# Side-chain changes in a minibinder against an Enterococcus WxL domain-containing protein

The target, a WxL domain-containing protein from Enterococcus: MKKTILLSSTLLLTALLSAGVKEAEAETTEPFNTKATFNFGTEDPENTDPNDPVDKDKPVGPETGQKGLLTIDAVSDFNFKSAKITGGETKTTAEVPDGKTVGIQVTDKRGTGAGWNVQAKVDEFKDTKEATKILKGATIKVPAGTFKTTVNGDTTNPPKAANAEGTLIGKSATPILRAEKDQGKGSWVNDWADQVELTIPGGNLLGNYQATVTWTLINTPTGNN

The starting design, a 63-residue minibinder: DEEIIIENLGPPPDDADYYTVRVRIRRRDDRGDLMVYVRDFRVPKDDDGEEFLREKEEVRNSL

Predicted structure:
Amino acid sequence: MKKTILLSSTLLLTALLSAGVKEAEAETTEPFNTKATFNFGTEDPENTDPNDPVDKDKPVGPETGQKGLLTIDAVSDFNFKSAKITGGETKTTAEVPDGKTVGIQVTDKRGTGAGWNVQAKVDEFKDTKEATKILKGATIKVPAGTFKTTVNGDTTNPPKAANAEGTLIGKSATPILRAEKDQGKGSWVNDWADQVELTIPGGNLLGNYQATVTWTLINTPTGNN
Amino acid sequence: DEEIIIENLGPPPDDADYYTVRVRIRRRDDRGDLMVYVRDFRVPKDDDGEEFLREKEEVRNSL
């Protein structure tokens, strides 16, 4: 019988406009105003310390050691579960190590709210013994995931996944995360859980394959490197 | 001690058949540190509210 949830925030506003005339009149004196002043500055960009993990319980690793006011603090390797050849397409997911987050941490301490984006690309998967043997047509999908921050950070304006259904990365740099103007200030983790997926077309050979994923942080929401 | 906020962000610019619904959860992690989790969902315009409630609970339990 009662199965409806109102999901629109606009319904909350209309009830309040008709209220208020029953209030007893209070007496006030003339208000007096004073000023409070404060200025923020930034750290020296050349003397920043590396940023601490947002999630100390399950940190993202490895850490990059990047310095500056806009950094990738950590980004994970993808260790895909082994699979057997079946004659067709293979899909597998990256393992999540105990006590870790598979994901990326970005920190924006510029104080400008200019936004940023992260792009990724992956080179060819090459057999570790025979470098000319490649995993033809393989692609990695990075999910939209979950964003994490501390309660003491800027919790109100998270960054977003560049694509709501996740992003296929290949040889061309492709946005995976985007912070629009005023989004993504402070430290944020994008947690991909166990949902980073490798897809391999049929017709590939047995082997142990490795590729390099390149991560690039750009200081605008839509810029390229 | 857990606080859950659900926000309808409206349709994305390039997909008029969906709403983006944001779930924001404030709770302690396994170490007891207070964390904020945010996840966005694409919800079809004709989605059943009961399905959305179930999905909210699943997100809470997965975080």

The site centers on a target strand running from T146 to T150. The binder lays its third strand alongside it, with backbone hydrogen bonds from binder V36 and V38 to target T149 and F147, respectively. Nearby lies a highly charged target loop made up of V54, D55, K56 and D57, while target V151, T155, P158, E165 and W188 fill out the surroundings.

Nothing here is measured in the lab: both the structures and the effects of mutations are computed.

## 1. Y37E

Y37E, on the binder's third strand, is predicted to destabilize the complex relative to the starting design. The tyrosine rests against target K148. One might expect glutamate to pair with that lysine, but the mutant cannot be placed reliably on the target. The likely reading is that a ring lying along the lysine's hydrocarbon stem is worth more here than an opposite charge.

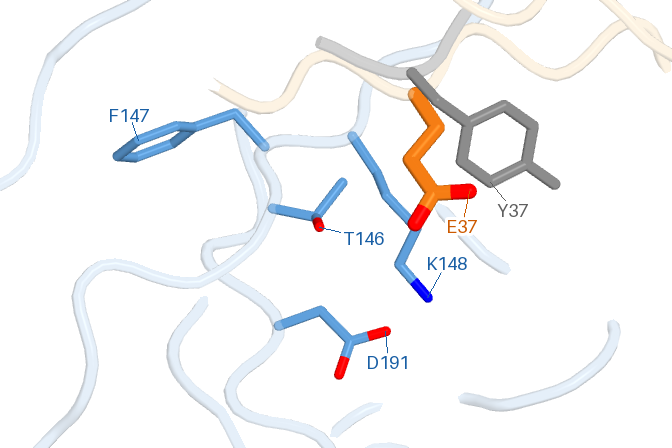
Y37E overlaid on the earlier pose, with the old side chain in gray, the new one in orange, and target T146, F147, K148 and D191 in blue. Dashes in these pictures mark polar contacts in a single prediction; the discussion ignores those that don't recur across predictions.

## 2. R31D

Reversing a charge in the binder loop just before that strand, R31D, is disfavored by the calculation. The arginine lies against target K56 and D57, whereas the mutant's binding mode is uncertain. Aspartate probably offers too little surface, and it adds an acid where binder D29 and D30 already crowd target D57.

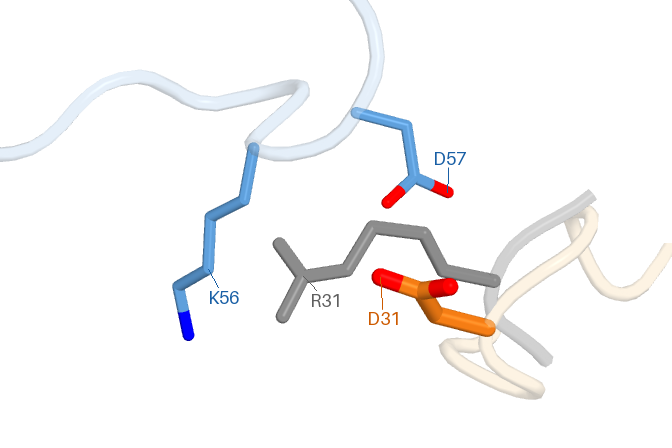
R31D beside target K56 and D57.

## 3. M35T

With M35T, on the third strand, the binder is predicted to bind more weakly, so the start remains the best design so far. Methionine reaches target V54, D55 and T150, spanning loop and strand. The mutant gives no dependable geometry, but a short, branched threonine presumably cannot cover that distance.

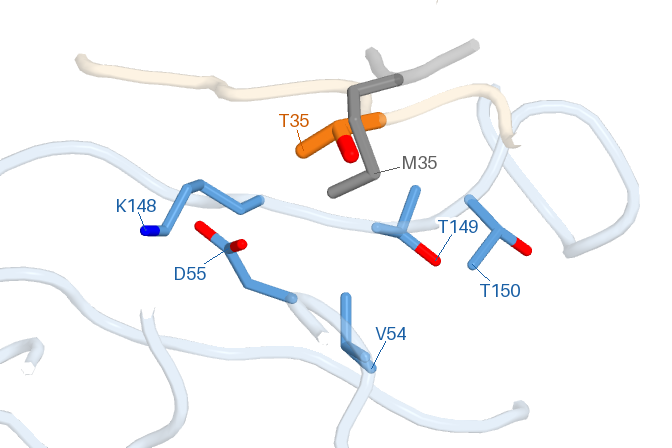
M35T overlaid on the earlier pose, with target V54, D55 and K148 to T150.

## 4. V38I

V38I adds one carbon farther along the strand and is predicted to stabilize the complex. Valine contributes only its backbone hydrogen bond to target F147. Isoleucine keeps that bond and also meets target P158 and W188, suggesting that a little more nonpolar contact helps in this background. This mutant becomes the best design so far.

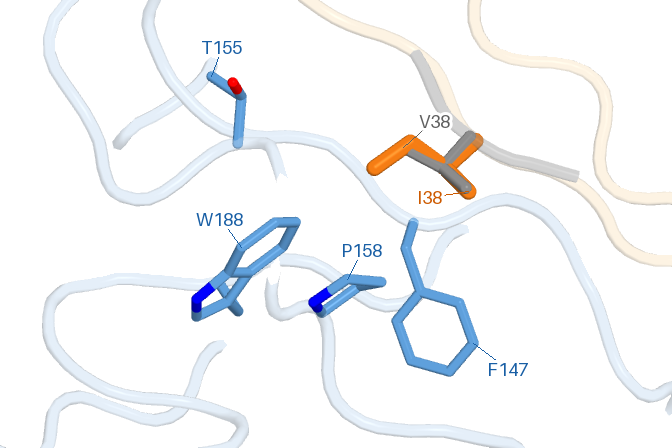
V38I among target F147, T155, P158 and W188.

## 5. I38L

Swapping in the isomer, I38L, is disfavored relative to the isoleucine design. Leucine has the same backbone bond to target F147 and touches the same P158 and W188, so the contacts do not explain the loss. One possibility is that isoleucine, which branches at the beta carbon, suits a strand better.

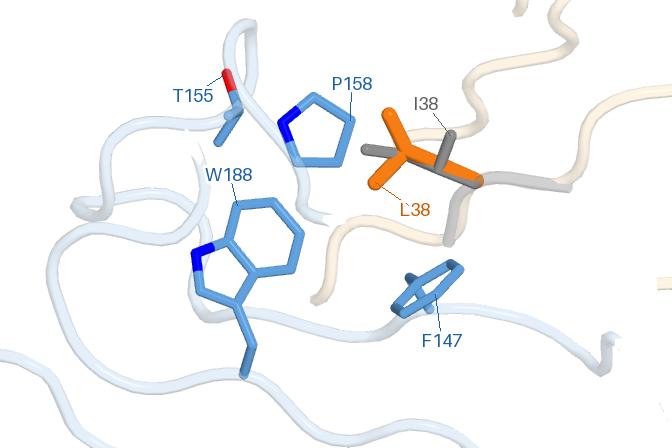
I38L with target F147, T155, P158 and W188.

## 6. I38S

I38S is predicted to destabilize the complex severely, and I38 stays. The mutant has no well-defined position on the target. Small and polar, serine probably gives up both the nonpolar contact with target P158 and W188 and the strand preference that supports pairing with F147.

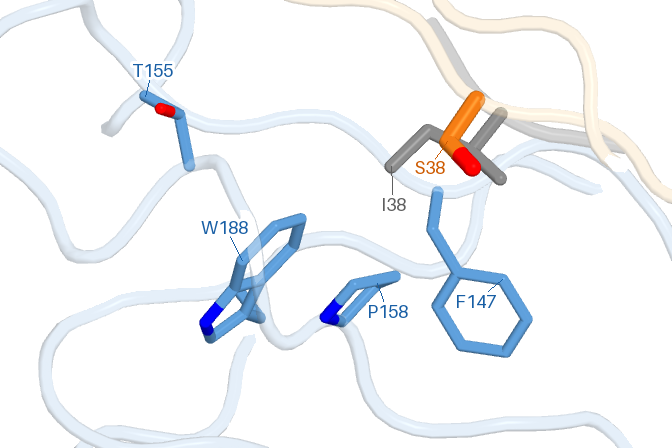
I38S near target F147, T155, P158 and W188.

## 7. Y37H

Next door, Y37H is strongly disfavored by the calculation. In the best design so far, the tyrosine lies across target T146 as well as K148. With histidine the modelled complex is too uncertain to read contacts from. Aromaticity alone seems insufficient, perhaps because the smaller, more polar ring covers these residues poorly.

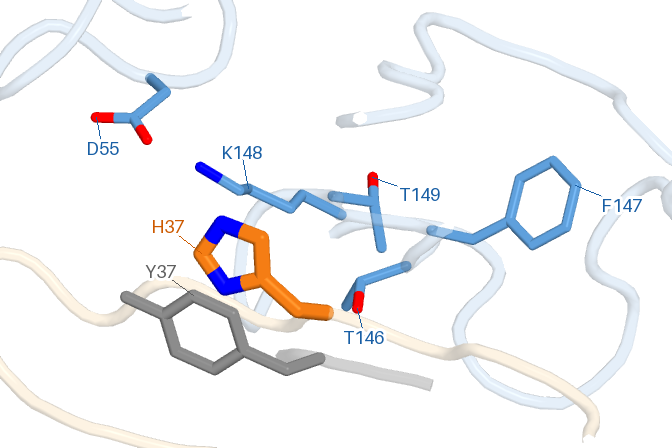
Y37H overlaid on the earlier pose, with target D55 and T146 to T149.

## 8. V36T

The V36T mutant, which trades a methyl for a hydroxyl on the third strand, is predicted to bind more weakly. Both residues pair with the backbone of target T149 and touch T155, so no lost contact accounts for the result. The cost may come from partly shielding the hydroxyl from water without giving it a partner.

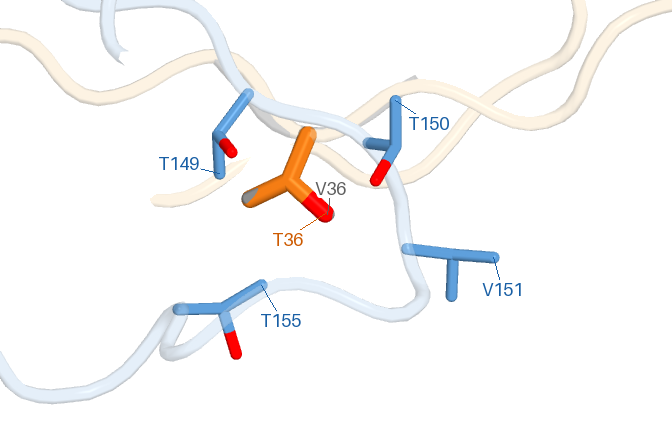
V36T alongside target T149, T150, V151 and T155.

## 9. R31Y

Back in the binder loop, R31Y is predicted to destabilize the complex. Tyrosine still lies against target K56 and D57, and binder V36 even gains a contact with target V151. Since both aspartate and tyrosine fall short of arginine, positive charge near target D57 is plausibly what matters.

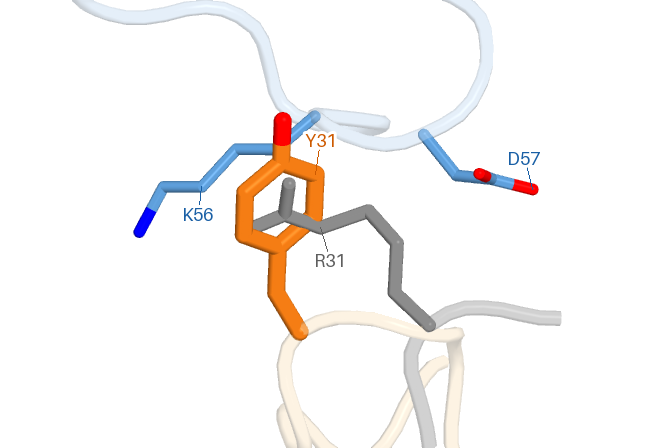
R31Y next to target K56 and D57.

## 10. D29N

D29N, at the end of the binder's second strand, is favored by the calculation. The aspartate sits close to two target acids, D55 and D57. Asparagine keeps the contact with D57 and forms a hydrogen bond to D55, apparently turning repulsion into attraction with little change in size. The best design so far now carries D29N and V38I.

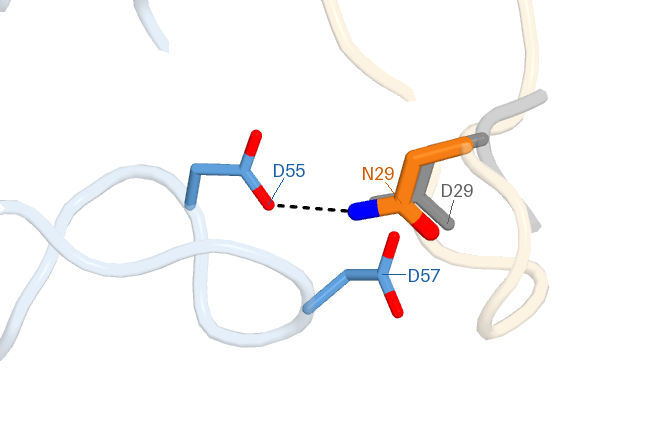
D29N with target D55 and D57.

## 11. M35H

The M35H mutant is predicted to bind much more weakly. Methionine at this stage nestles against target V54 and D55, while histidine yields no trustworthy arrangement of the two chains. A rigid, polar ring probably cannot follow the surface as a flexible, nonpolar chain does.

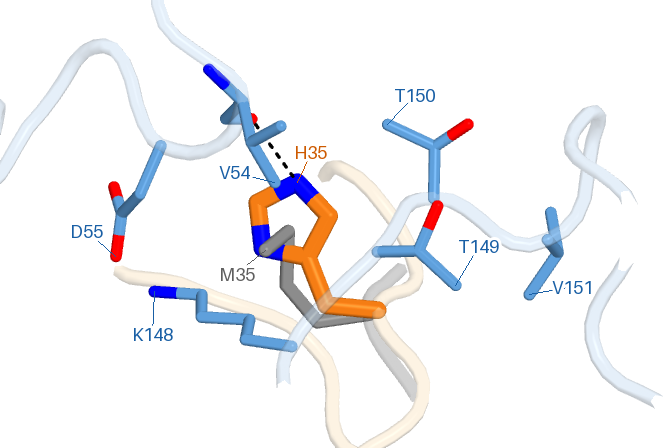
M35H among target V54, D55 and K148 to V151.

## 12. V59W

V59W, in the binder's helix, is predicted to stabilize the complex greatly. Valine makes no consistent contact with the target, but tryptophan both leans on target T146 and hydrogen-bonds to it. The large indole appears to extend the interface by letting the helix reach a residue that binder Y37 already touches. W59 joins N29 and I38 in the best design so far.

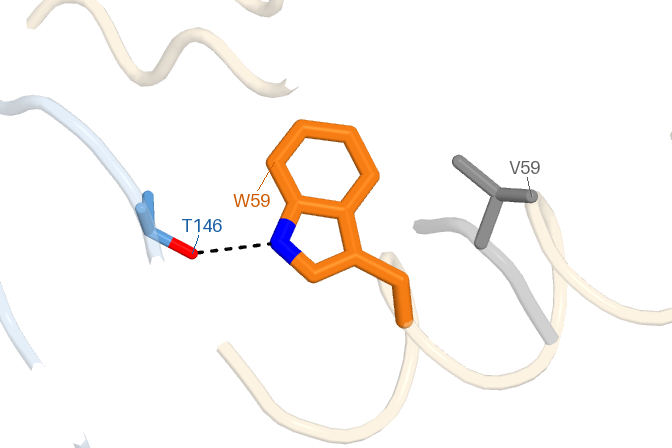
V59W beside target T146, with the earlier binder overlaid on the new pose.

## 13. M35Q

M35Q keeps roughly the length of methionine and is disfavored by the calculation. Glutamine still touches target D55 but replaces the packing against V54 with a hydrogen bond to its backbone. Elsewhere, binder V36 gains side-chain contact with target T149, while binder L34 loses its backbone bond to target V151. The gains seem not to repay the lost nonpolar contact and strand pairing, and M35 is retained.

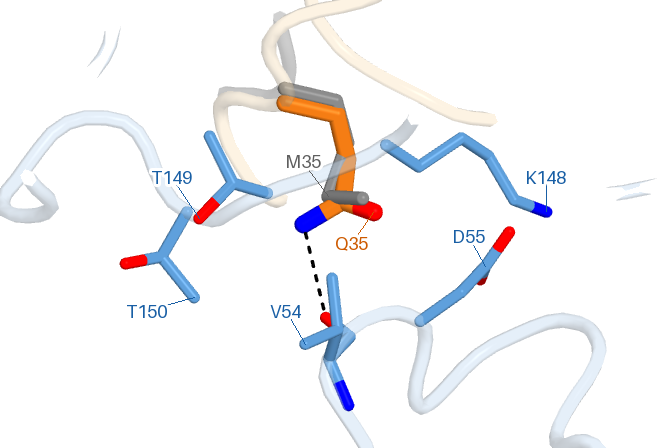
M35Q with target V54, D55 and K148 to T150.

## 14. I38V

Restoring the original valine, I38V, leaves predicted stability essentially unchanged, and the best design so far keeps I38. Valine holds the backbone bond to target F147 and touches W188 but not P158, while binder M35 picks up target K148. Isoleucine's earlier advantage thus appears to depend on context, perhaps mattering less once N29 and W59 help hold the complex.

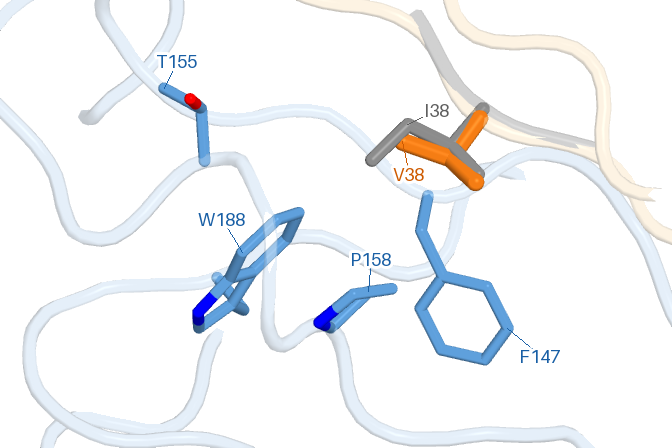
I38V near target F147, T155, P158 and W188.

## 15. W59T

In the helix, W59T is strongly disfavored, so the tryptophan stays. Both the hydrogen bond and the packing with target T146 disappear, and threonine finds no lasting contact in their place. Although it can form hydrogen bonds, it is presumably, like valine, too short to reach.

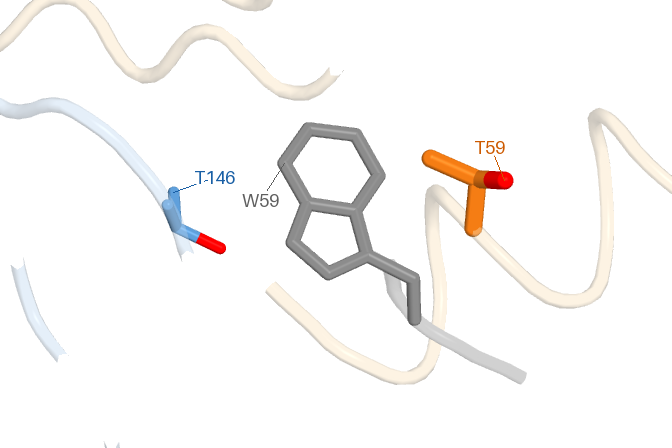
W59T with target T146.

## The final design

The best design overall is mutant 12, which carries D29N, V38I and V59W and is predicted to bind much more tightly than the start, with a confidently modelled interface.

Its sequence: DEEIIIENLGPPPDDADYYTVRVRIRRRNDRGDLMVYIRDFRVPKDDDGEEFLREKEEWRNSL

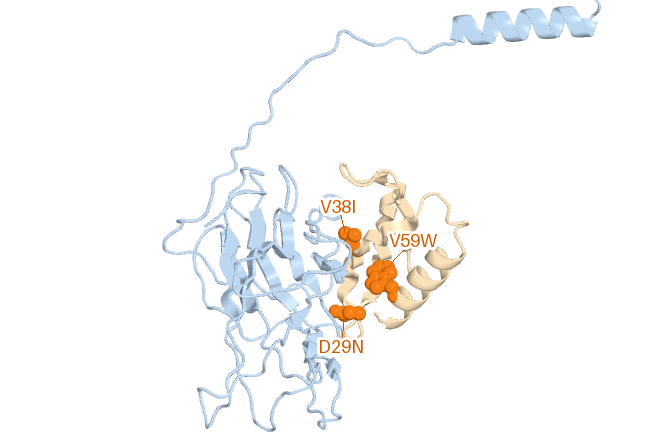
The whole final complex, with the target in pale blue, the binder in pale orange and the side chains changed by D29N, V38I and V59W as orange spheres.

## What this target wants from a binder

The predictions favor a binder strand whose positions 34, 36 and 38 pair with the backbone of target V151, T149 and F147. Its side chains should be largely nonpolar: a flexible methionine at 35 against target V54 and D55, valine at 36 against T155, and a broad tyrosine ring at 37 over T146 and K148. Position 38, facing target W188, does best with a beta-branched hydrophobic residue, isoleucine and valine being about equal in the final background.

Around that strand, the calculation favors a neutral amide at binder position 29 and arginine at 31, facing the target's acidic loop. It strongly favors tryptophan at 59, long enough to reach target T146 from the helix. Binder R42 also forms a salt bridge with target E165, though no mutant tests its value.

The predictions argue against acids at binder positions 29 and 31, tyrosine at 31, more polar replacements anywhere from 35 to 38, leucine at 38, and short side chains at 59.